# Single-residue changes in a nanobody modeled against an EthD domain protein

A helix-borne lysine, whose long carbon chain and charged tip allow both packing and hydrogen bonding, was the most distinctive residue of the site. It belonged to the target, an EthD domain-containing protein from Bacillales, and the binder was a 116-residue nanobody. All structures and outcomes came from computation, not from experiment.

Target sequence: MAKFIVLYEEPNDKDGFEKHYMDVHIPLVNELPDIKRTSLDRVVNADNAKSAFYLHVEIEYEDLATLNASLSSPAGQKVKEDAVNLAPFLQAPPQILITD

Starting binder: QVQLQESGGGLVQAGGSLRLSCVASGRPFRQQFVVWFRQAPGKERKFVAAIGKRKTKGAESVKGRFTISRDNAKNTVHLQMNSLKPEDTAVYYCHSSHSDFFFWYWGKGTQVTVSS

Backbone model:
Amino acid sequence: MAKFIVLYEEPNDKDGFEKHYMDVHIPLVNELPDIKRTSLDRVVNADNAKSAFYLHVEIEYEDLATLNASLSSPAGQKVKEDAVNLAPFLQAPPQILITD
Amino acid sequence: QVQLQESGGGLVQAGGSLRLSCVASGRPFRQQFVVWFRQAPGKERKFVAAIGKRKTKGAESVKGRFTISRDNAKNTVHLQMNSLKPEDTAVYYCHSSHSDFFFWYWGKGTQVTVSS
Repeated sequence: MAKFIVLYEEPNDKDGFEKHYMDVHIPLVNELPDIKRTSLDRVVNADNAKSAFYLHVEIEYEDLATLNASLSSPAGQKVKEDAVNLAPFLQAPPQILITD
Repeated sequence: QVQLQESGGGLVQAGGSLRLSCVASGRPFRQQFVVWFRQAPGKERKFVAAIGKRKTKGAESVKGRFTISRDNAKNTVHLQMNSLKPEDTAVYYCHSSHSDFFFWYWGKGTQVTVSS
């Protein structure tokens, strides 16, 4: 199992972020090929974290090769491009983890 | 390893202009998605402008005054700041992402000070 993990810090504009993320960004993510599972978890408490984390997103794939192929697809490019639309709501770009 | 360096900050009088640059160096790294944030003393970081493959966005507070652009030959992103106001005083940070990966790299910031 391979996972693409995205951590967003608290947005400057939570309402704008939530609307765009759910109405536009998530539909783009759902078009990524070969997703096994997706989860979205909003952070309610974080002890001793260096960042004020707000949203944890996890996209699960069968393996790392499948993950890389999915993110490099045309659908993956659309997801990357939407980062420009998300930036106005954020204080910082998301932090990314890839696990295997 | 990739290193980002902001430059072009300084002291300028209100109404003046500055041009900030964000340069990536180290191993080959094409800046495809770049976001500028700014942080005034004691304030949260705020979005200024972003450039992706085909589109740009700017904060409403800088609309018509700041222009973001990319020079792919030099792997450099510029923030042209015109009609500067004292409220534009801040440290300006660039954050840059490669087209093939979702990871972001951060610069150390450049100070912009606008006097009245």

Numbering ran sequentially along each chain rather than by an antibody scheme. In the starting design, which served as the first lead, binder F33, S99 and F102 met that lysine, target K80. Binder framework residues F37 and F47 lay along the target between A87 and P93.

## 1. S to Q at position 97

The modeled complex suggested that S to Q at position 97 tightened binding relative to the starting design. This CDR3 serine had made no lasting contact, whereas glutamine packed against target K80, probably thanks to its longer reach. Binder H98 also gained a backbone hydrogen bond to K80, and binder F102 met target G76. The mutant became the current lead.

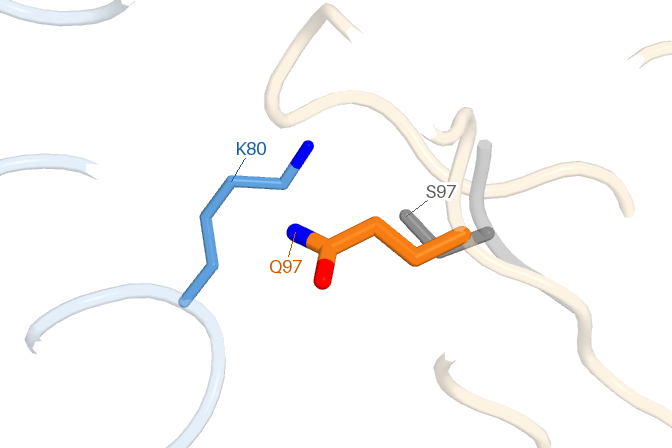
S to Q at position 97, with the old side chain in gray, the new one in orange and target K80 in blue. The close-ups each come from a single predicted structure, whose polar contacts are dashed; only those that persist from model to model count as bonds in the text.

## 2. S to Q at position 99

S to Q at position 99 was predicted to make binding weaker than in the current lead. Both residues hydrogen-bonded to target K80 through the CDR3 backbone, so the contacts did not explain the decline. Serine was kept.

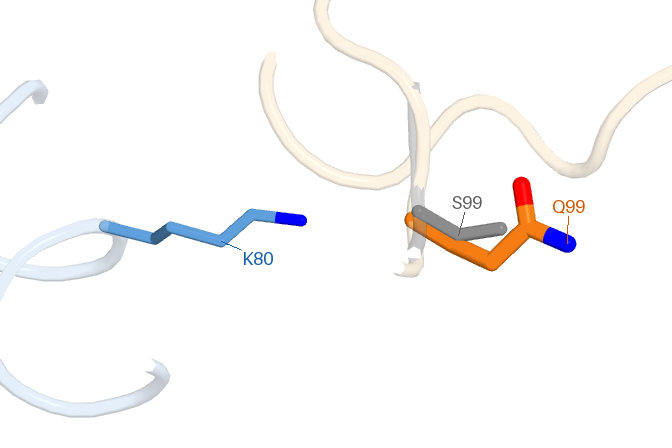
S to Q at position 99, beside target K80.

## 3. W to S at position 104

Changing W to S at position 104 produced no appreciable shift in computed binding. The CDR3 tryptophan had rested on target A83 and P93, while serine found no regular partner, and binder F102 lost target G76 and V79. New contacts may have compensated, since binder W106 reached target P93 and binder K53 formed a backbone hydrogen bond to target E81. The change was not carried forward.

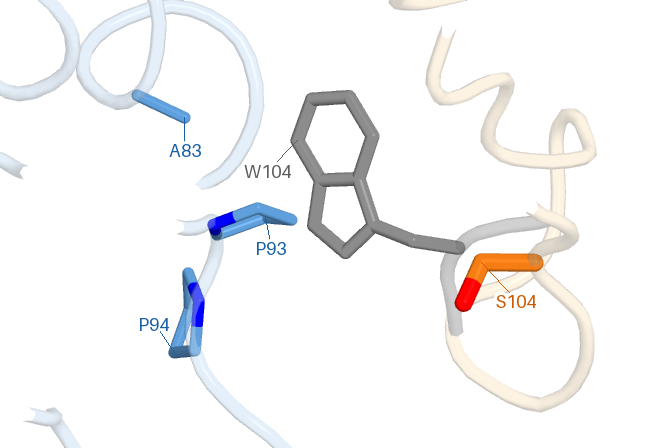
W to S at position 104, with target A83, P93 and P94.

## 4. F to I at position 33

The mutant with F to I at position 33 looked like a much better binder than the current lead in the prediction. In CDR1, phenylalanine had lain against target K80 and E81, and isoleucine lay against E81 and V84. Binder K53 gained a backbone hydrogen bond to E81 and binder W106 settled on target A92 and P93, although binder R45 lost its backbone hydrogen bond to target N12. The smaller, branched side chain may have let the helix sit more snugly. This mutant, retaining Q97, became the current lead.

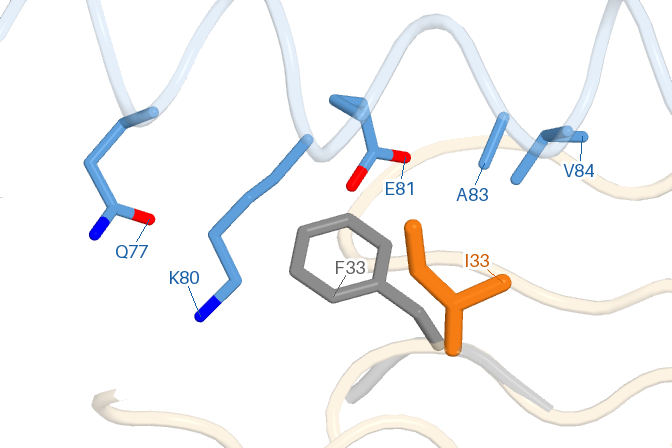
F to I at position 33, with target Q77, K80, E81, A83 and V84.

## 5. F to M at position 102

Modeling suggested that F to M at position 102 greatly loosened binding. The CDR3 phenylalanine had occupied a largely nonpolar pocket formed by target F4, L71, G76, V79 and K80, but methionine held no persistent contact. A flexible chain apparently could not replace the broad, rigid ring, and the change was dropped.

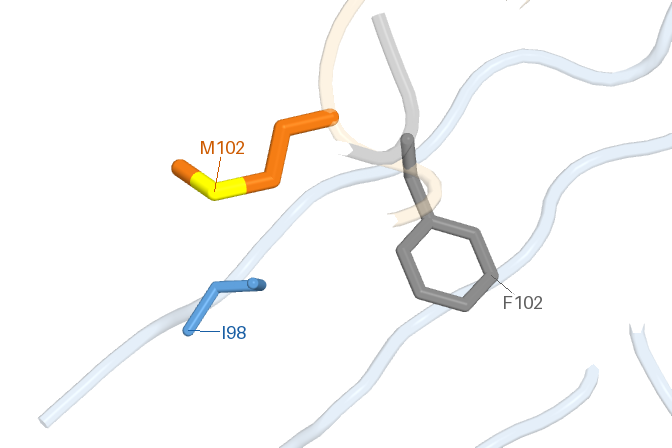
F to M at position 102, with the old binder laid onto the new pose and target I98 drawn.

## 6. F to D at position 102

On this prediction, F to D at position 102 made binding far weaker. Aspartate kept none of the pocket contacts, plausibly because it is short and its charge is costly to bury. Binder F37, E44 and R45 also lost their respective contacts with target L90, N12 and Q91. The current lead stood.

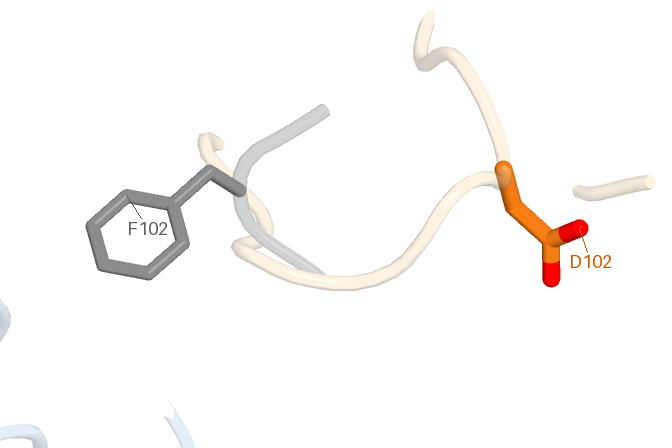
F to D at position 102, with the old binder laid onto the new pose and no target residue near enough to draw.

## 7. F to A at position 103

Introducing F to A at position 103 brought a steep decline in predicted binding. This CDR3 phenylalanine had covered target I96 and I98. The alanine could not be placed reliably, so loss of that hydrophobic cover was only a possible cause. The change was discarded.

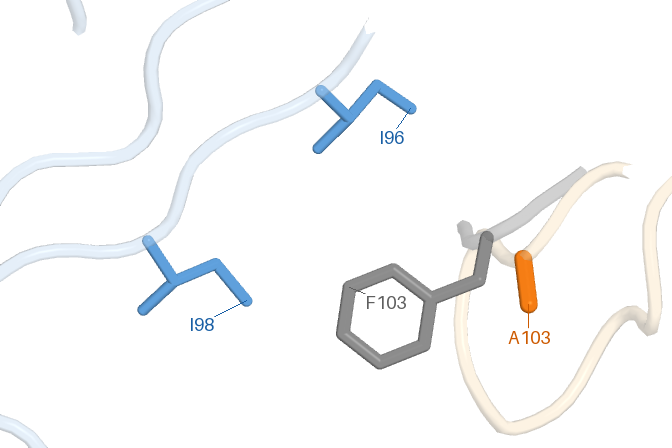
F to A at position 103, with target I96 and I98.

## 8. F to V at position 103

With F to V at position 103, the modeled mutant looked like a much worse binder than the current lead. Valine only grazed target I96 and missed I98, suggesting that it was too short despite being nonpolar. Neighboring binder F102 picked up I96 but lost target G76. Phenylalanine stayed.

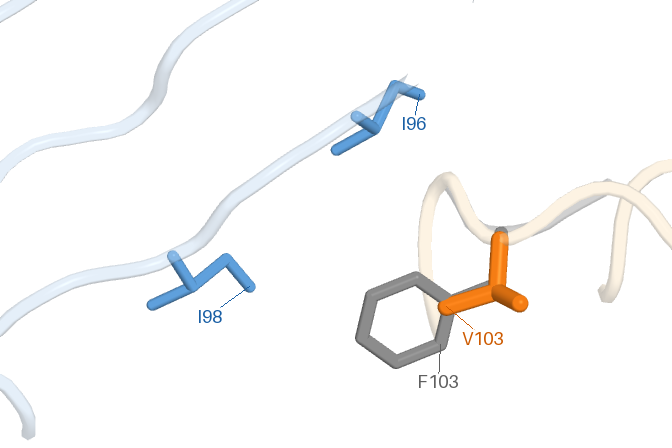
F to V at position 103, with target I96 and I98.

## 9. S to A at position 99

The modeled complex indicated that S to A at position 99 loosened binding sharply. The backbone hydrogen bond to target K80 survived, while binder E44 lost its hydrogen bond to target N12. Local contacts again gave no explanation, though the declines with both glutamine and alanine hinted that serine helped shape the loop. The change was not kept.

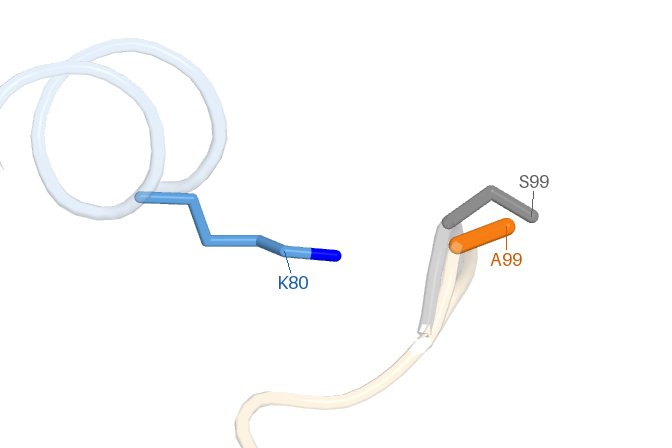
S to A at position 99, beside target K80.

## 10. K to R at position 57

K to R at position 57 was predicted to make binding much weaker. The CDR2 lysine had packed against target V84 and N85; arginine kept V84 and hydrogen-bonded to N85 instead. This modest exchange did not account for so large a loss. Lysine was retained.

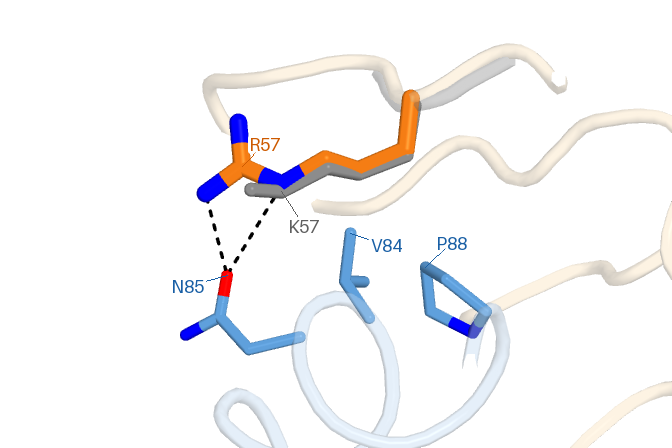
K to R at position 57, with target V84, N85 and P88.

## 11. G to L at position 52

Changing G to L at position 52 gave a large drop in computed binding. The CDR2 glycine had only brushed target E81 and V84, and leucine packed against both. However, binder I33 lost E81, binder K53 traded its backbone hydrogen bond to E81 for a salt bridge, and binder F102 lost target G76. The added bulk seemed to disturb the surrounding fit, and glycine remained.

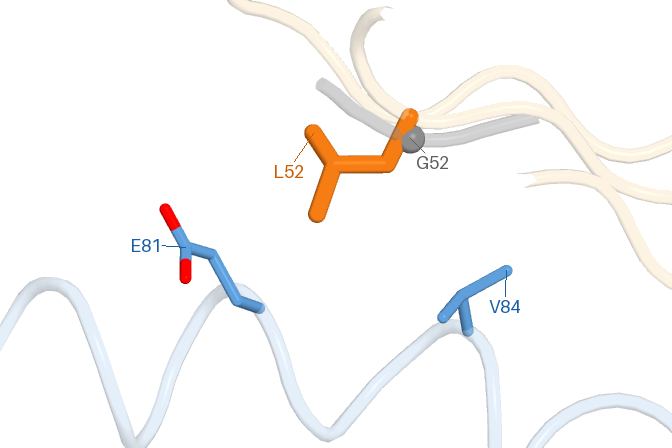
G to L at position 52, with target E81 and V84.

## 12. F to L at position 101

The mutant with F to L at position 101 looked about equal to the current lead in predicted binding. Either residue hydrogen-bonded to target K80 through the CDR3 backbone, which suggested that the ring was dispensable. Binder Q32 gained a hydrogen bond to target E81, and binder K53 bonded to target Q77 and packed against E81, without evident benefit. The change was not adopted.

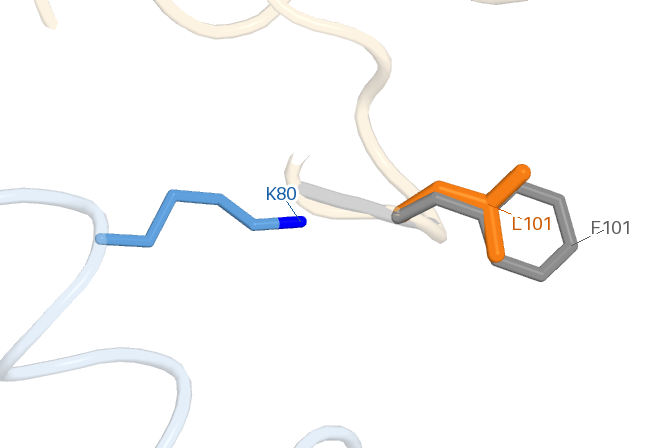
F to L at position 101, beside target K80.

## 13. G to N at position 52

Modeling suggested that G to N at position 52 loosened binding severely. Glycine had sat at the edge of contact with target E81 and V84, and the placement of asparagine was too uncertain to interpret. Since polar and nonpolar replacements both fared badly, space or backbone geometry probably favored glycine, which was kept.

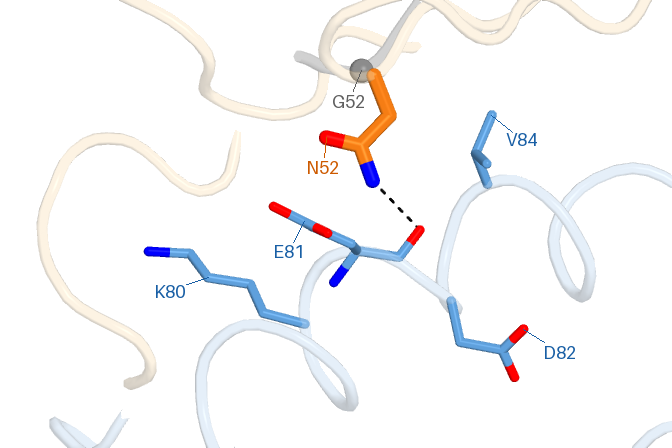
G to N at position 52, with target K80, E81, D82 and V84.

## 14. F to N at position 103

On this prediction, F to N at position 103 made binding far weaker. Asparagine held neither target I96 nor I98, consistent with a small amide being poorly suited to a hydrocarbon surface. Binder F102 and W104 reached I98 and I96, respectively, but contacts with target L90, N12 and G76 were lost elsewhere. The current lead was unchanged.

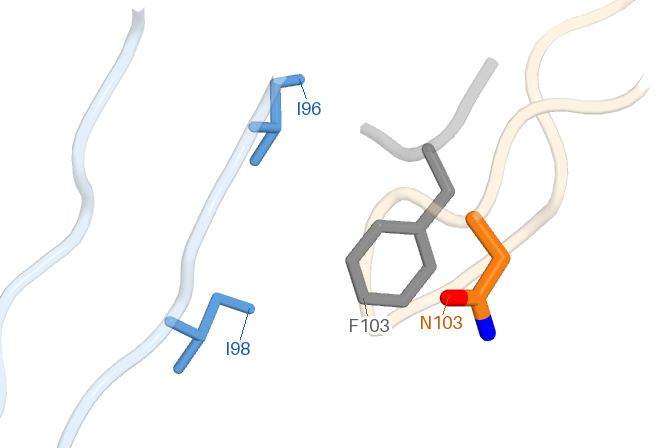
F to N at position 103, with target I96 and I98.

## 15. F to P at position 101

Introducing F to P at position 101 caused a large decline in modeled binding. The backbone hydrogen bond to target K80 disappeared, and binder F102 lost target G76 and V79. Because leucine had been tolerated, proline's constraint on the backbone was a likelier cause than removal of the aromatic ring. The mutant was set aside.

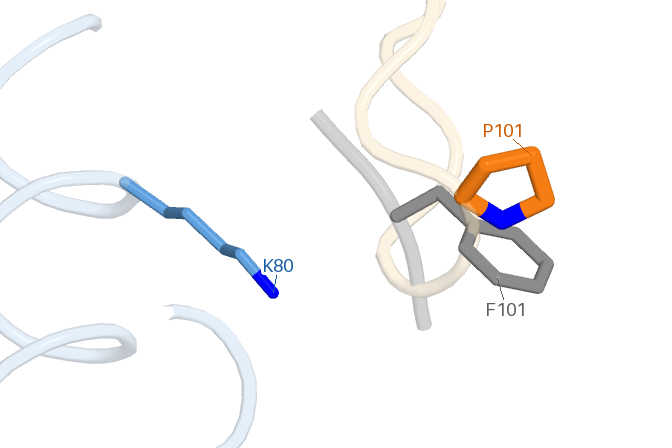
F to P at position 101, beside target K80.

## 16. F to L at position 103

The mutant with F to L at position 103 looked, as computed, like a much poorer binder than the current lead. Leucine packed against target I96 but not I98. Together with the earlier replacements, this implied that the position needed a side chain able to span both isoleucines. Phenylalanine was retained.

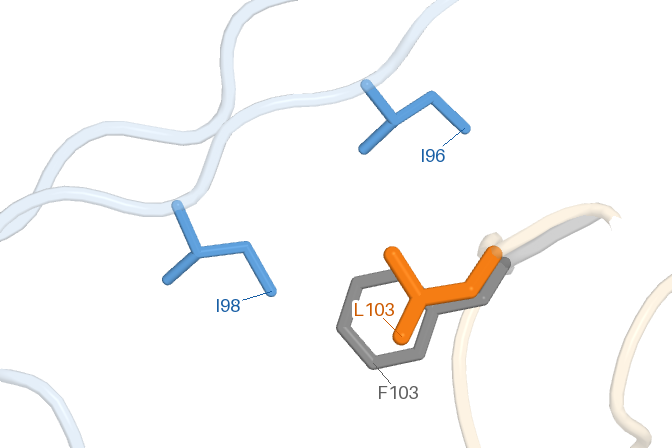
F to L at position 103, with target I96 and I98.

## 17. F to W at position 102

The modeled complex suggested that F to W at position 102 tightened binding relative to the current lead. Tryptophan kept the contacts with target F4, L71, G76, V79 and K80, and its larger ring system may have filled the pocket more fully. Binder Q32 gained a hydrogen bond to target E81, while binder K53 bonded to target Q77 and packed against E81. Those same gains had accompanied leucine at position 101 without benefit, so they were unlikely to be the whole explanation. The change was carried forward.

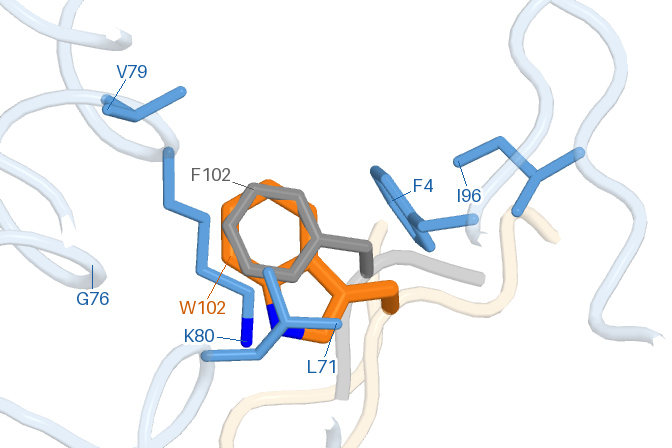
F to W at position 102, with target F4, L71, G76, V79, K80 and I96.

## The resulting design

The best design combined S to Q at position 97, F to I at position 33 and F to W at position 102. It was predicted to bind far better than the starting nanobody, and its interface was modeled with confidence.

Final binder: QVQLQESGGGLVQAGGSLRLSCVASGRPFRQQIVVWFRQAPGKERKFVAAIGKRKTKGAESVKGRFTISRDNAKNTVHLQMNSLKPEDTAVYYCHSQHSDFWFWYWGKGTQVTVSS

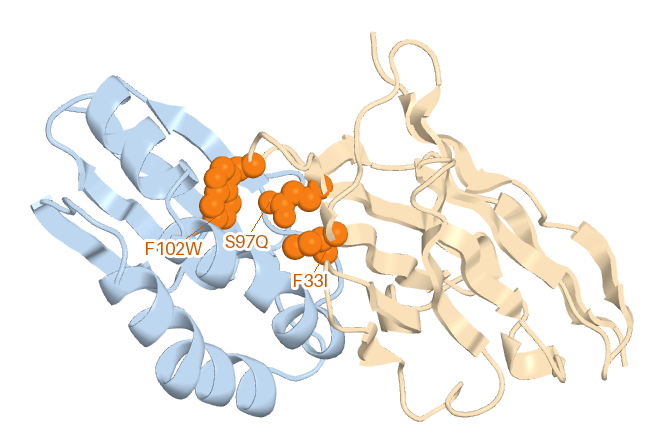
The whole final complex, with the target in pale blue, the binder in pale orange and the side chains that differ from the start as orange spheres.

## What the predictions favored

The predictions favored a binder that surrounded target K80, with glutamine at position 97 packing against it and backbone hydrogen bonds from positions 98, 99 and 101. They also favored a compact, branched isoleucine at position 33 against the same helix and a large aromatic residue at position 102, preferably tryptophan, in the pocket by target F4 and L71.

Phenylalanine was preferred at binder position 103, where it had spanned target I96 and I98, although it was not among the final model's contacts. Glycine at 52, lysine at 57 and serine at 99 each outperformed the replacements tried. Binder F37, F47 and W106 supplied further packing between target A87 and P93 but were never varied, while positions 101 and 104 tolerated leucine and serine, respectively.

The changes to avoid, by these predictions, were flexible or charged residues at 102, smaller residues at 103, an added side chain at 52, proline at 101, and even the seemingly conservative arginine at 57 or alanine at 99.